# Designing a minibinder against a Pcc1-like KEOPS subunit

The chemical problem at this site is that a binder has to satisfy quite different surfaces at once. The target, a Pcc1-like subunit of the KEOPS complex from Halobacteria, offers a strand edge with free backbone hydrogen-bonding groups, a greasy helical face, and a rim of acids and arginines.

Target sequence: MARAHDAVLSFSFEDERRARIVERSVRPEVGQIAGDRTTASLDREGETVTVTVSADDLVALRAGINTWSTLVSVGERADAVATGRY

Starting binder, 77 residues: MKIEIKDPDEIPLGEMTEEEKERLKKLAFRLVKRVLGESGNPNDELMEELIKSRETMDPEEFVEALEEKIKKYREEQ

The two are predicted to dock like this:
């Protein structure tokens, strides 16, 4: 049935281009990012990437939230460095 | 970038385990490599070289180290 806990992470970027780059970069990794203890879905609308993380326990959910937040931030910073647009 | 988290349940506060940190570093490397390719920066070899020679770091320290290496590479051209 449904997992016991979920969280919706909304990442609003400076523009749609950056959101699209980050979304395309993380999508092949969704399963690896989620691991065995969570499931996740990824969506983008305009400049916002939304990740919904579901887990059976709060420790797993928190780890998933931390992992997604860190990786999306890393992706945004990598694009800023690559393009010189901070 | 603004990050908003909506969680209908309480989320326990805690620190990442060392295993979780190592997994995160490997994922961060692959993500940076993919983002650079999508952004039109083809220097994957520089990024891989940096990662293979790195010490253990927090994910943010890891990204900062990569940013500094790329900056130095560009200045040396």
């Amino acid at each position: 049935m449904a997992r016991a806990h979920d969280a919706v992470l909304s990442f609003s970027f400076e523009d749609e281009r950056r959101a699209r780059i980050v979304e395309r970069s993380v999508r092949p990794e969704v399963g690896q990012i989620a691991g065995d203890r969570t499931t996740a879905s990824l969506d983008r609308e305009g400049e916002t990437v939304t990740v919904t993380v579901s887990a059976d326990d709060l420790v797993a959910l928190r780890a998933g939230i931390n992992t997604w937040s860190t990786l999306v931030s890393v992706g945004e910073r990598a694009d800023a460095v690559a393009t010189g647009r901070y | 970038m603004k990050i908003e988290i909506k969680d209908p349940d309480e989320i326990p506060l805690g620190e990442m385990t060392e295993e979780e940190k190592e997994r995160l570093k490997k994922l961060a490397f692959r993500l940076v490599k993919r983002v650079l390719g999508e952004s039109g920066n083809p220097n994957d070899e520089l990024m891989e070289e940096l990662i293979k020679s790195r010490e253990t770091m927090d994910p943010e320290e890891f990204v900062e180290a990569l940013e500094e290496k790329i900056k130095k590479y560009r200045e040396e051209q």

Every structure and outcome below comes from a predictive model, and nothing has been measured at the bench.

At the start, the binder's N-terminal strand pairs with the target's strand, while its helices 1 and 3 lie across the helical face. Each candidate carries one or more replacements in the binder and is compared with the working design, meaning the best so far.

## The edge strand and the periphery

The predicted binding call for I5Q+P12L is no change, so the starting binder remains the working design. Binder Ile5 rests against target Leu9, whereas glutamine finds no lasting partner. In the following loop, Pro12 lies on target Leu58, and its leucine replacement only grazes target Arg62. Neither original contact seems essential.

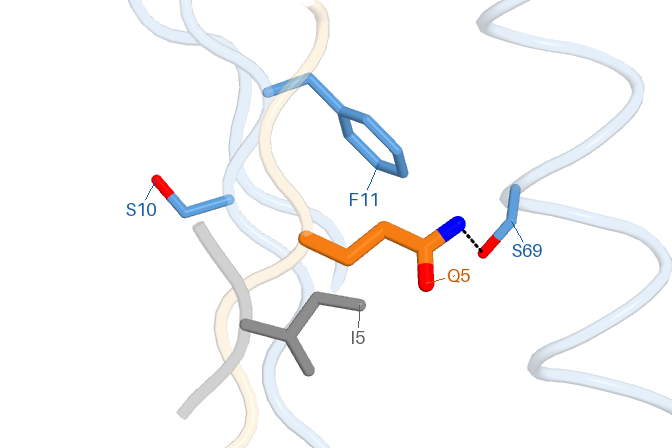
I5Q near target Ser10, Phe11 and Ser69, with the old side chain gray, the new one orange and the target's residues blue. Here and below, any dashes link polar atoms that lie close in one sampled model; only those that persist from model to model count as bonds in the text.

What E64H does, basically, is leave predicted binding as it was, and it is not kept. Neither glutamate nor histidine at this helix 3 position holds a contact with the target, which probably explains the indifference.

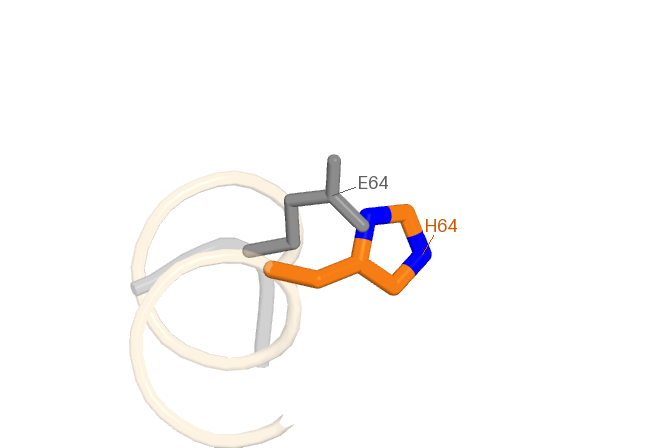
E64H, with no target residue close enough to be drawn.

Here D9E+E20Q+E67W lowers predicted binding and is dropped. Binder Asp9 had a hydrogen bond to target His5, Glu20 skimmed target Arg37 and Ala63, and Glu67 formed a salt bridge with target Arg77. The candidate cannot be placed reliably, so its new contacts are unknown. Tryptophan cannot supply that salt bridge, which makes it a suspect, but only one of three.

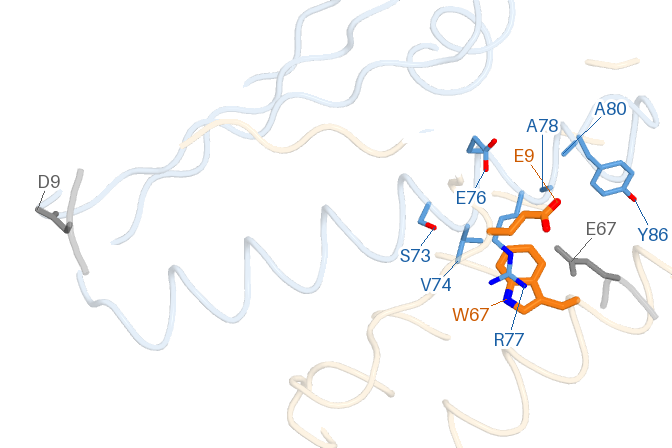
E67W and D9E, with target residues including Val74, Glu76, Arg77 and Tyr86.

Against the target, M1H+E4V+E38W makes for a worse predicted binder, also discarded. In the working design, Met1 nestles among target Phe11, Phe13 and Val72, Glu4 pairs its backbone with target Ser10, and Glu38 leans on target Ile21 while forming a salt bridge to target Arg24. No trustworthy complex emerges for the candidate. A more polar residue in the aromatic pocket or the missing charge pair could each be responsible.

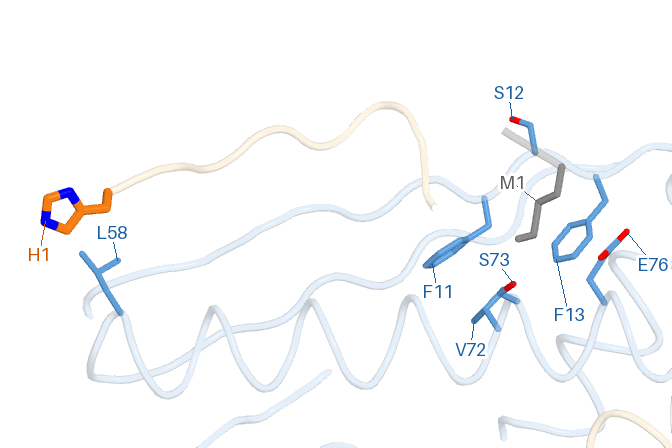
M1H among target Phe11, Phe13, Val72, Ser73 and Glu76.

## Helix 1 and the helical face

The computed binding call for L27R+L31A is a gain, and this becomes the working design. Binder Leu27 sat against target Gln32, Ile33 and Leu71. Arginine keeps the Leu71 contact and adds salt bridges to target Glu29 and Asp36, suiting a spot where greasy surface meets acidic rim. Leu31 covered target Ser25, Val26, Leu71 and Gly75, while alanine just brushes the first two.

Elsewhere, binder Met16 reaches target Ala63 and Val32 reaches target Val74, though a few contacts go, including Met1 with target Phe11. The new charge pairs may help, or the smaller residue may let the helix settle differently; the two replacements are not tested apart.

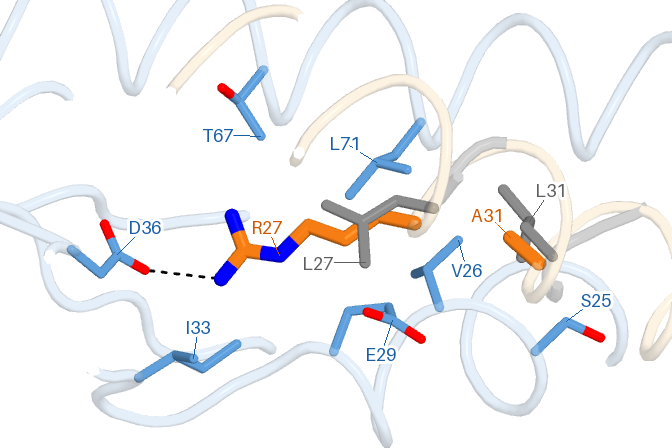
L27R and L31A, with target Ser25, Val26, Glu29, Ile33, Asp36 and Leu71.

What V32A+Q77L does, basically, is sharply reduce predicted binding, so neither is kept. Binder Val32 fits against target Val74 and Ala78, whereas the terminal Gln77 hardly meets target Tyr86. The model finds no dependable placement afterwards. Shrinking the valine plausibly leaves a hydrophobic gap, although Q77L cannot be excluded.

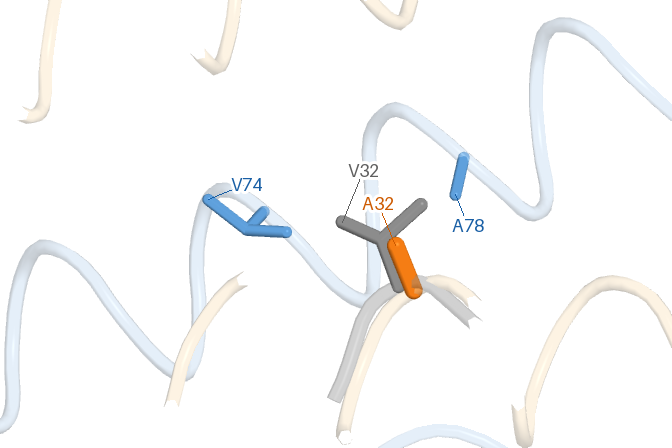
V32A beside target Val74 and Ala78.

Here E15K+V32M+E67D lowers predicted binding and is set aside. Binder position 15 only skims target Arg62 with either charge. Methionine at 32 makes weaker contact with target Val74 and Ala78 than valine did, and Asp67 keeps the salt bridge to target Arg77 but no longer lies along its side chain. The binder's strand also shifts, pairing Ile3 with target Asp6. Taken with the alanine result, this suggests that position 32 prefers valine's compact branched shape, though neither replacement is isolated.

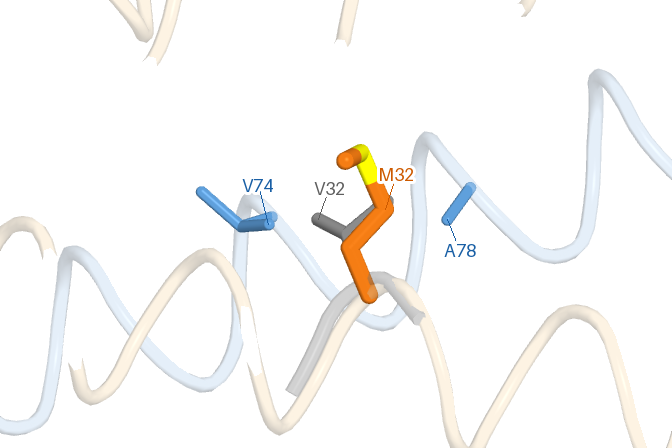
V32M beside target Val74 and Ala78.

Against the target, I11N+R34E makes for a much worse predicted binder, and it is rejected. Binder Ile11 had been tucked against target Leu61, Arg62 and Ile65. Arg34 lay over target Ser25 and Pro28, with a hydrogen bond to the Ser25 backbone and a salt bridge to target Glu29. The candidate has no reliable bound arrangement. A polar amide in a greasy patch and an acid facing another acid are both plausible causes.

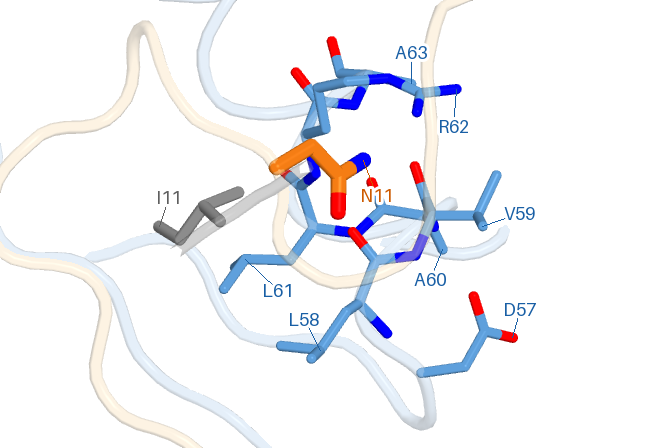
I11N, with target residues including Leu58, Leu61 and Arg62.

The predicted binding call for V35T+V63A+Q77H is a large loss, so the working design stays. Binder Val35 sits among target Ile21, Gly75, Ala78 and Asp79, Val63 on helix 3 meets target Thr70 and Val74, and Gln77 is peripheral. With no credible complex to inspect, one can only infer that adding a hydroxyl at 35 or trimming 63 weakens the hydrophobic seam.

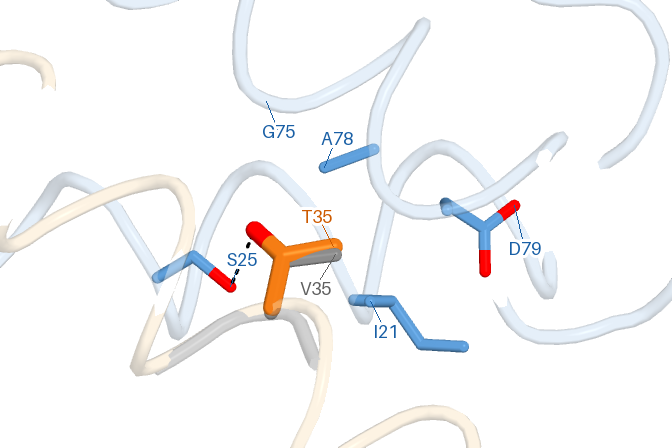
V35T among target Ile21, Ser25, Gly75, Ala78 and Asp79.

What R23L+R34I does, basically, is leave predicted binding about where it was, and it is not adopted. Binder Arg23 only grazed target residues 34 to 36, and leucine holds no contact there. Ile34 still covers target Ser25 and Pro28 but gives up the hydrogen bond and the Glu29 salt bridge. Those polar contacts therefore look dispensable, perhaps because binder Arg27 already pairs with Glu29.

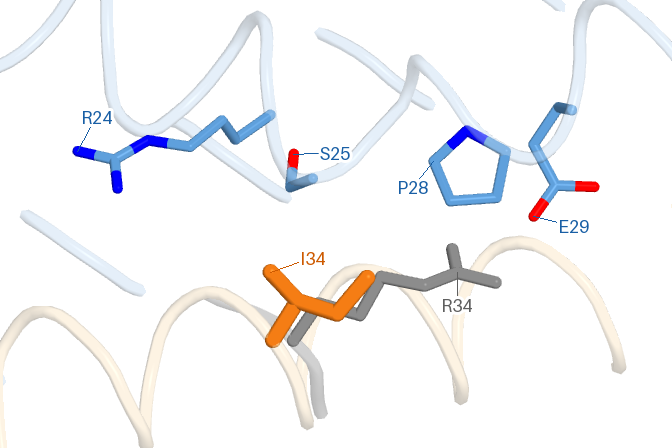
R34I near target Arg24, Ser25, Pro28 and Glu29.

Here R34P+E67Q lowers predicted binding severely and is dropped, with no convincing bound structure. It removes the binder's charge pairs from Arg34 to target Glu29 and from Glu67 to target Arg77. Since isoleucine is tolerated at 34, the lost arginine alone is an unlikely explanation. Proline may distort helix 1, and neutralizing position 67 may add to the damage.

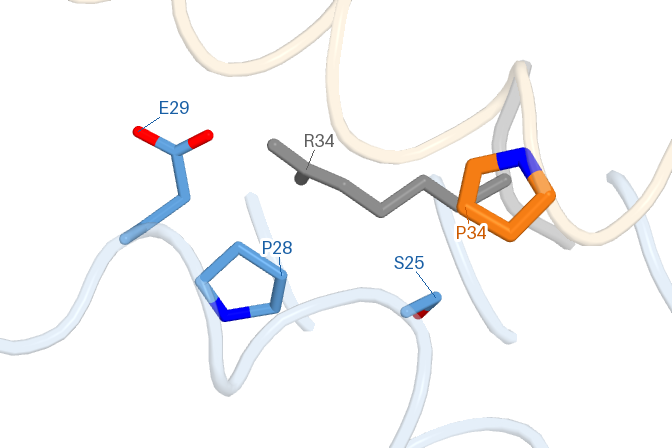
R34P near target Ser25, Pro28 and Glu29.

## The strand pairing and the end of helix 1

Against the target, E4D makes for an essentially unchanged binder in the prediction, and Glu4 stays. The backbone hydrogen bond from binder position 4 to target Ser10 gives way to light contact with target Val8 and Ser10. Meanwhile, binder Arg27 gains a hydrogen bond to the backbone of target Glu29. Some loosening of the strand is apparently affordable.

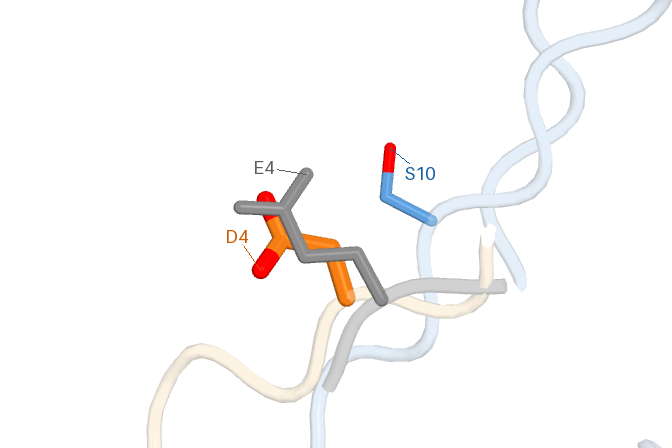
E4D beside target Ser10.

The computed binding call for L36K is a large loss, and leucine is retained. Binder Leu36 makes only glancing contact with target Ala78 and Ala82, so the contacts do not explain why the lysine candidate cannot be positioned reliably. The leucine may support the binder's own core, or occupy a space too nonpolar for a charge.

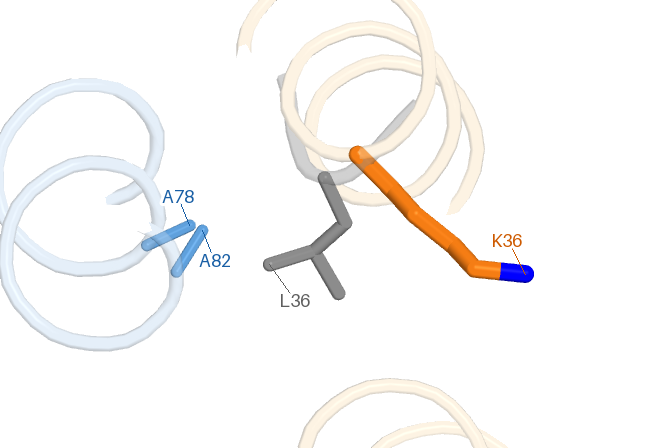
L36K near target Ala78 and Ala82.

What L36N does, basically, is reduce predicted binding drastically, and it too is discarded. Again no dependable complex forms in place of the one where leucine skims the two target alanines. Asparagine is neutral, so charge alone cannot account for both results. The simplest inference is that binder position 36 needs hydrophobic bulk.

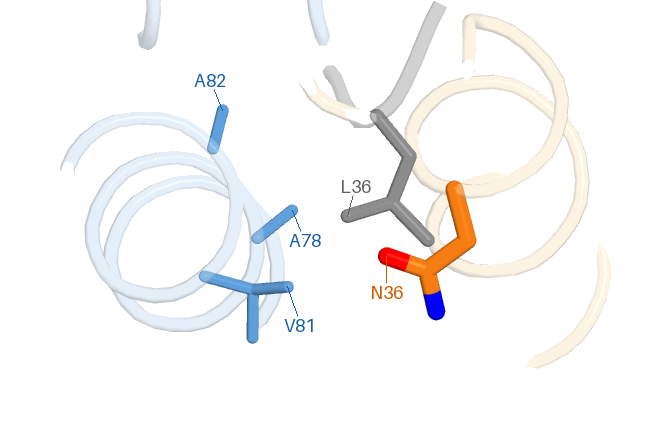
L36N near target Ala78, Val81 and Ala82.

Here N41I raises predicted binding and joins the working design. Binder Asn41, in the loop after helix 1, had no lasting target contact, whereas isoleucine lightly meets target Ala82. Binder Met1 also regains target Phe11. The direct contact is small, but isoleucine may extend the nonpolar patch around Leu36 or steady the loop.

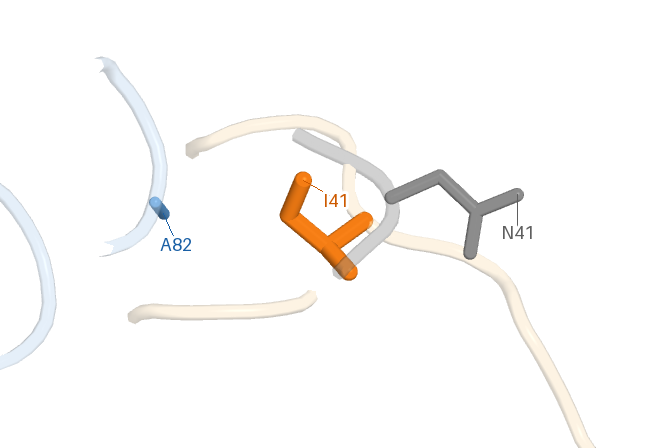
N41I beside target Ala82.

## The N-terminal segment and helix 3

Against the target, D9Y+S53H+V63L makes for a better predicted binder, and all three replacements carry forward. Binder Asp9 has no stable partner by this stage, while tyrosine lays its ring against target His5 and Leu58. Position 53 is out of contact before and after. Val63 met target Val74 and Arg77, and the longer leucine meets Arg77 and Ala78.

Binder Leu36 now sits firmly on target Ala78 and Leu66 on target Val81, although some contacts disappear, including Arg27 with target Leu71. Added nonpolar coverage at 9 and 63 is the likely benefit. That fits the earlier losses involving glutamate at 9 and alanine at 63, but no single replacement can be credited.

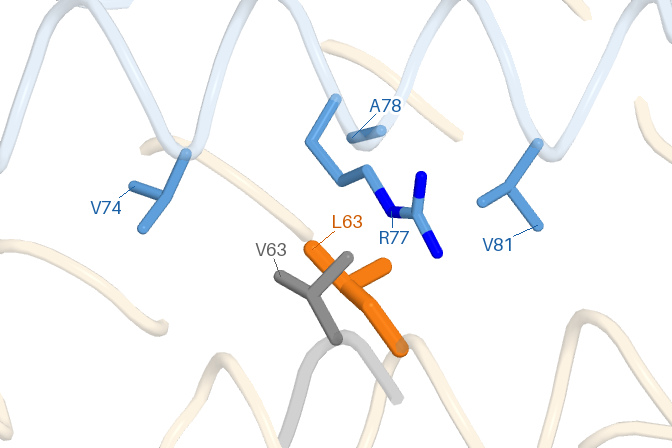
V63L with target Val74, Arg77, Ala78 and Val81.

The predicted binding call for K2R is no change, so Lys2 stays. The binder's lysine pairs through its backbone with target Ser12, whereas arginine lies by target Val8 and forms a salt bridge with target Asp6. The strand has slid: binder Met1 leaves target Phe11 and Phe13 and pairs with target Ala4 and Asp6. The model seems about equally content with either alignment.

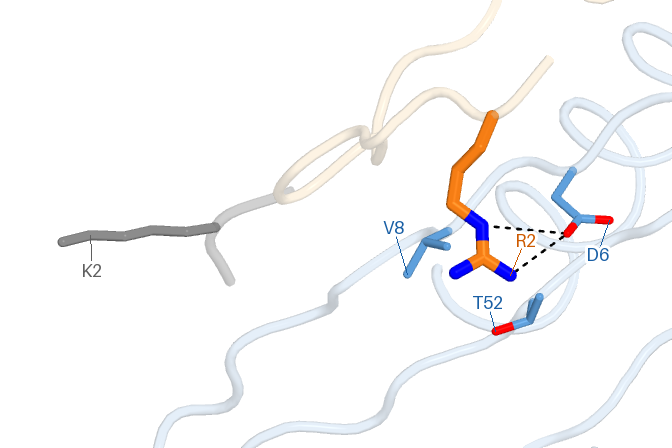
K2R near target Asp6, Val8 and Thr52.

## What this target wants

The best design overall carries D9Y+L27R+L31A+N41I+S53H+V63L. Its predicted binding is far better than that of the starting binder, and its interface is modelled with confidence.

Final sequence: MKIEIKDPYEIPLGEMTEEEKERLKKRAFRAVKRVLGESGIPNDELMEELIKHRETMDPEEFLEALEEKIKKYREEQ

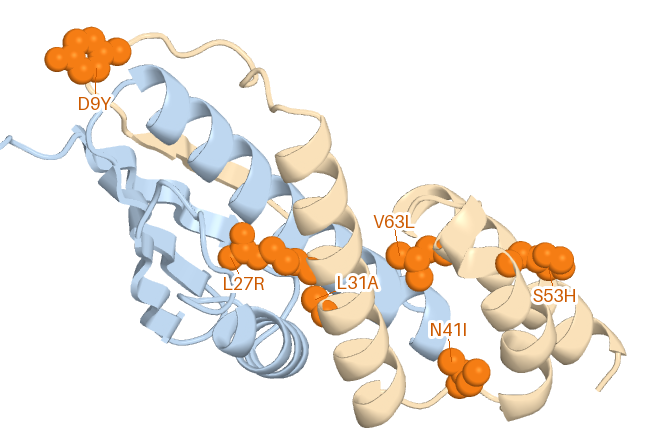
The whole final complex, with the target pale blue, the binder pale orange and the side chains that differ from the start as orange spheres.

The predictions favor a continuous nonpolar seam over the target's helical face. Binder Leu24 covers target Leu71, compact branched Val32 and Val35 flank target Ala78, and Leu36, Ile41, Leu63, Leu66 and Ile70 continue the coverage toward target Val81 and Ala82. The clearest single-replacement evidence supports leucine at 36 and isoleucine at 41. Tyr9 and Ile11 give similar cover near target Leu58 and Leu61, though their support comes from combined replacements.

At the rim, the predictions favor complementary charge: binder Arg27, tested together with a small Ala31, faces target Glu29, while Glu38 faces target Arg24 and Glu67 faces target Arg77. Position 34 accepts arginine or isoleucine over target Ser25 and Pro28. The strand pairs along target Val8 to Ser12 and tolerates some variation at binder positions 2, 4 and 5.

The predictions argue most directly against polar or charged residues at binder position 36. More tentatively, they disfavor resizing Val32, adding polarity at 11 or 35, shrinking 63, replacing Glu67, and putting an acid or proline at 34.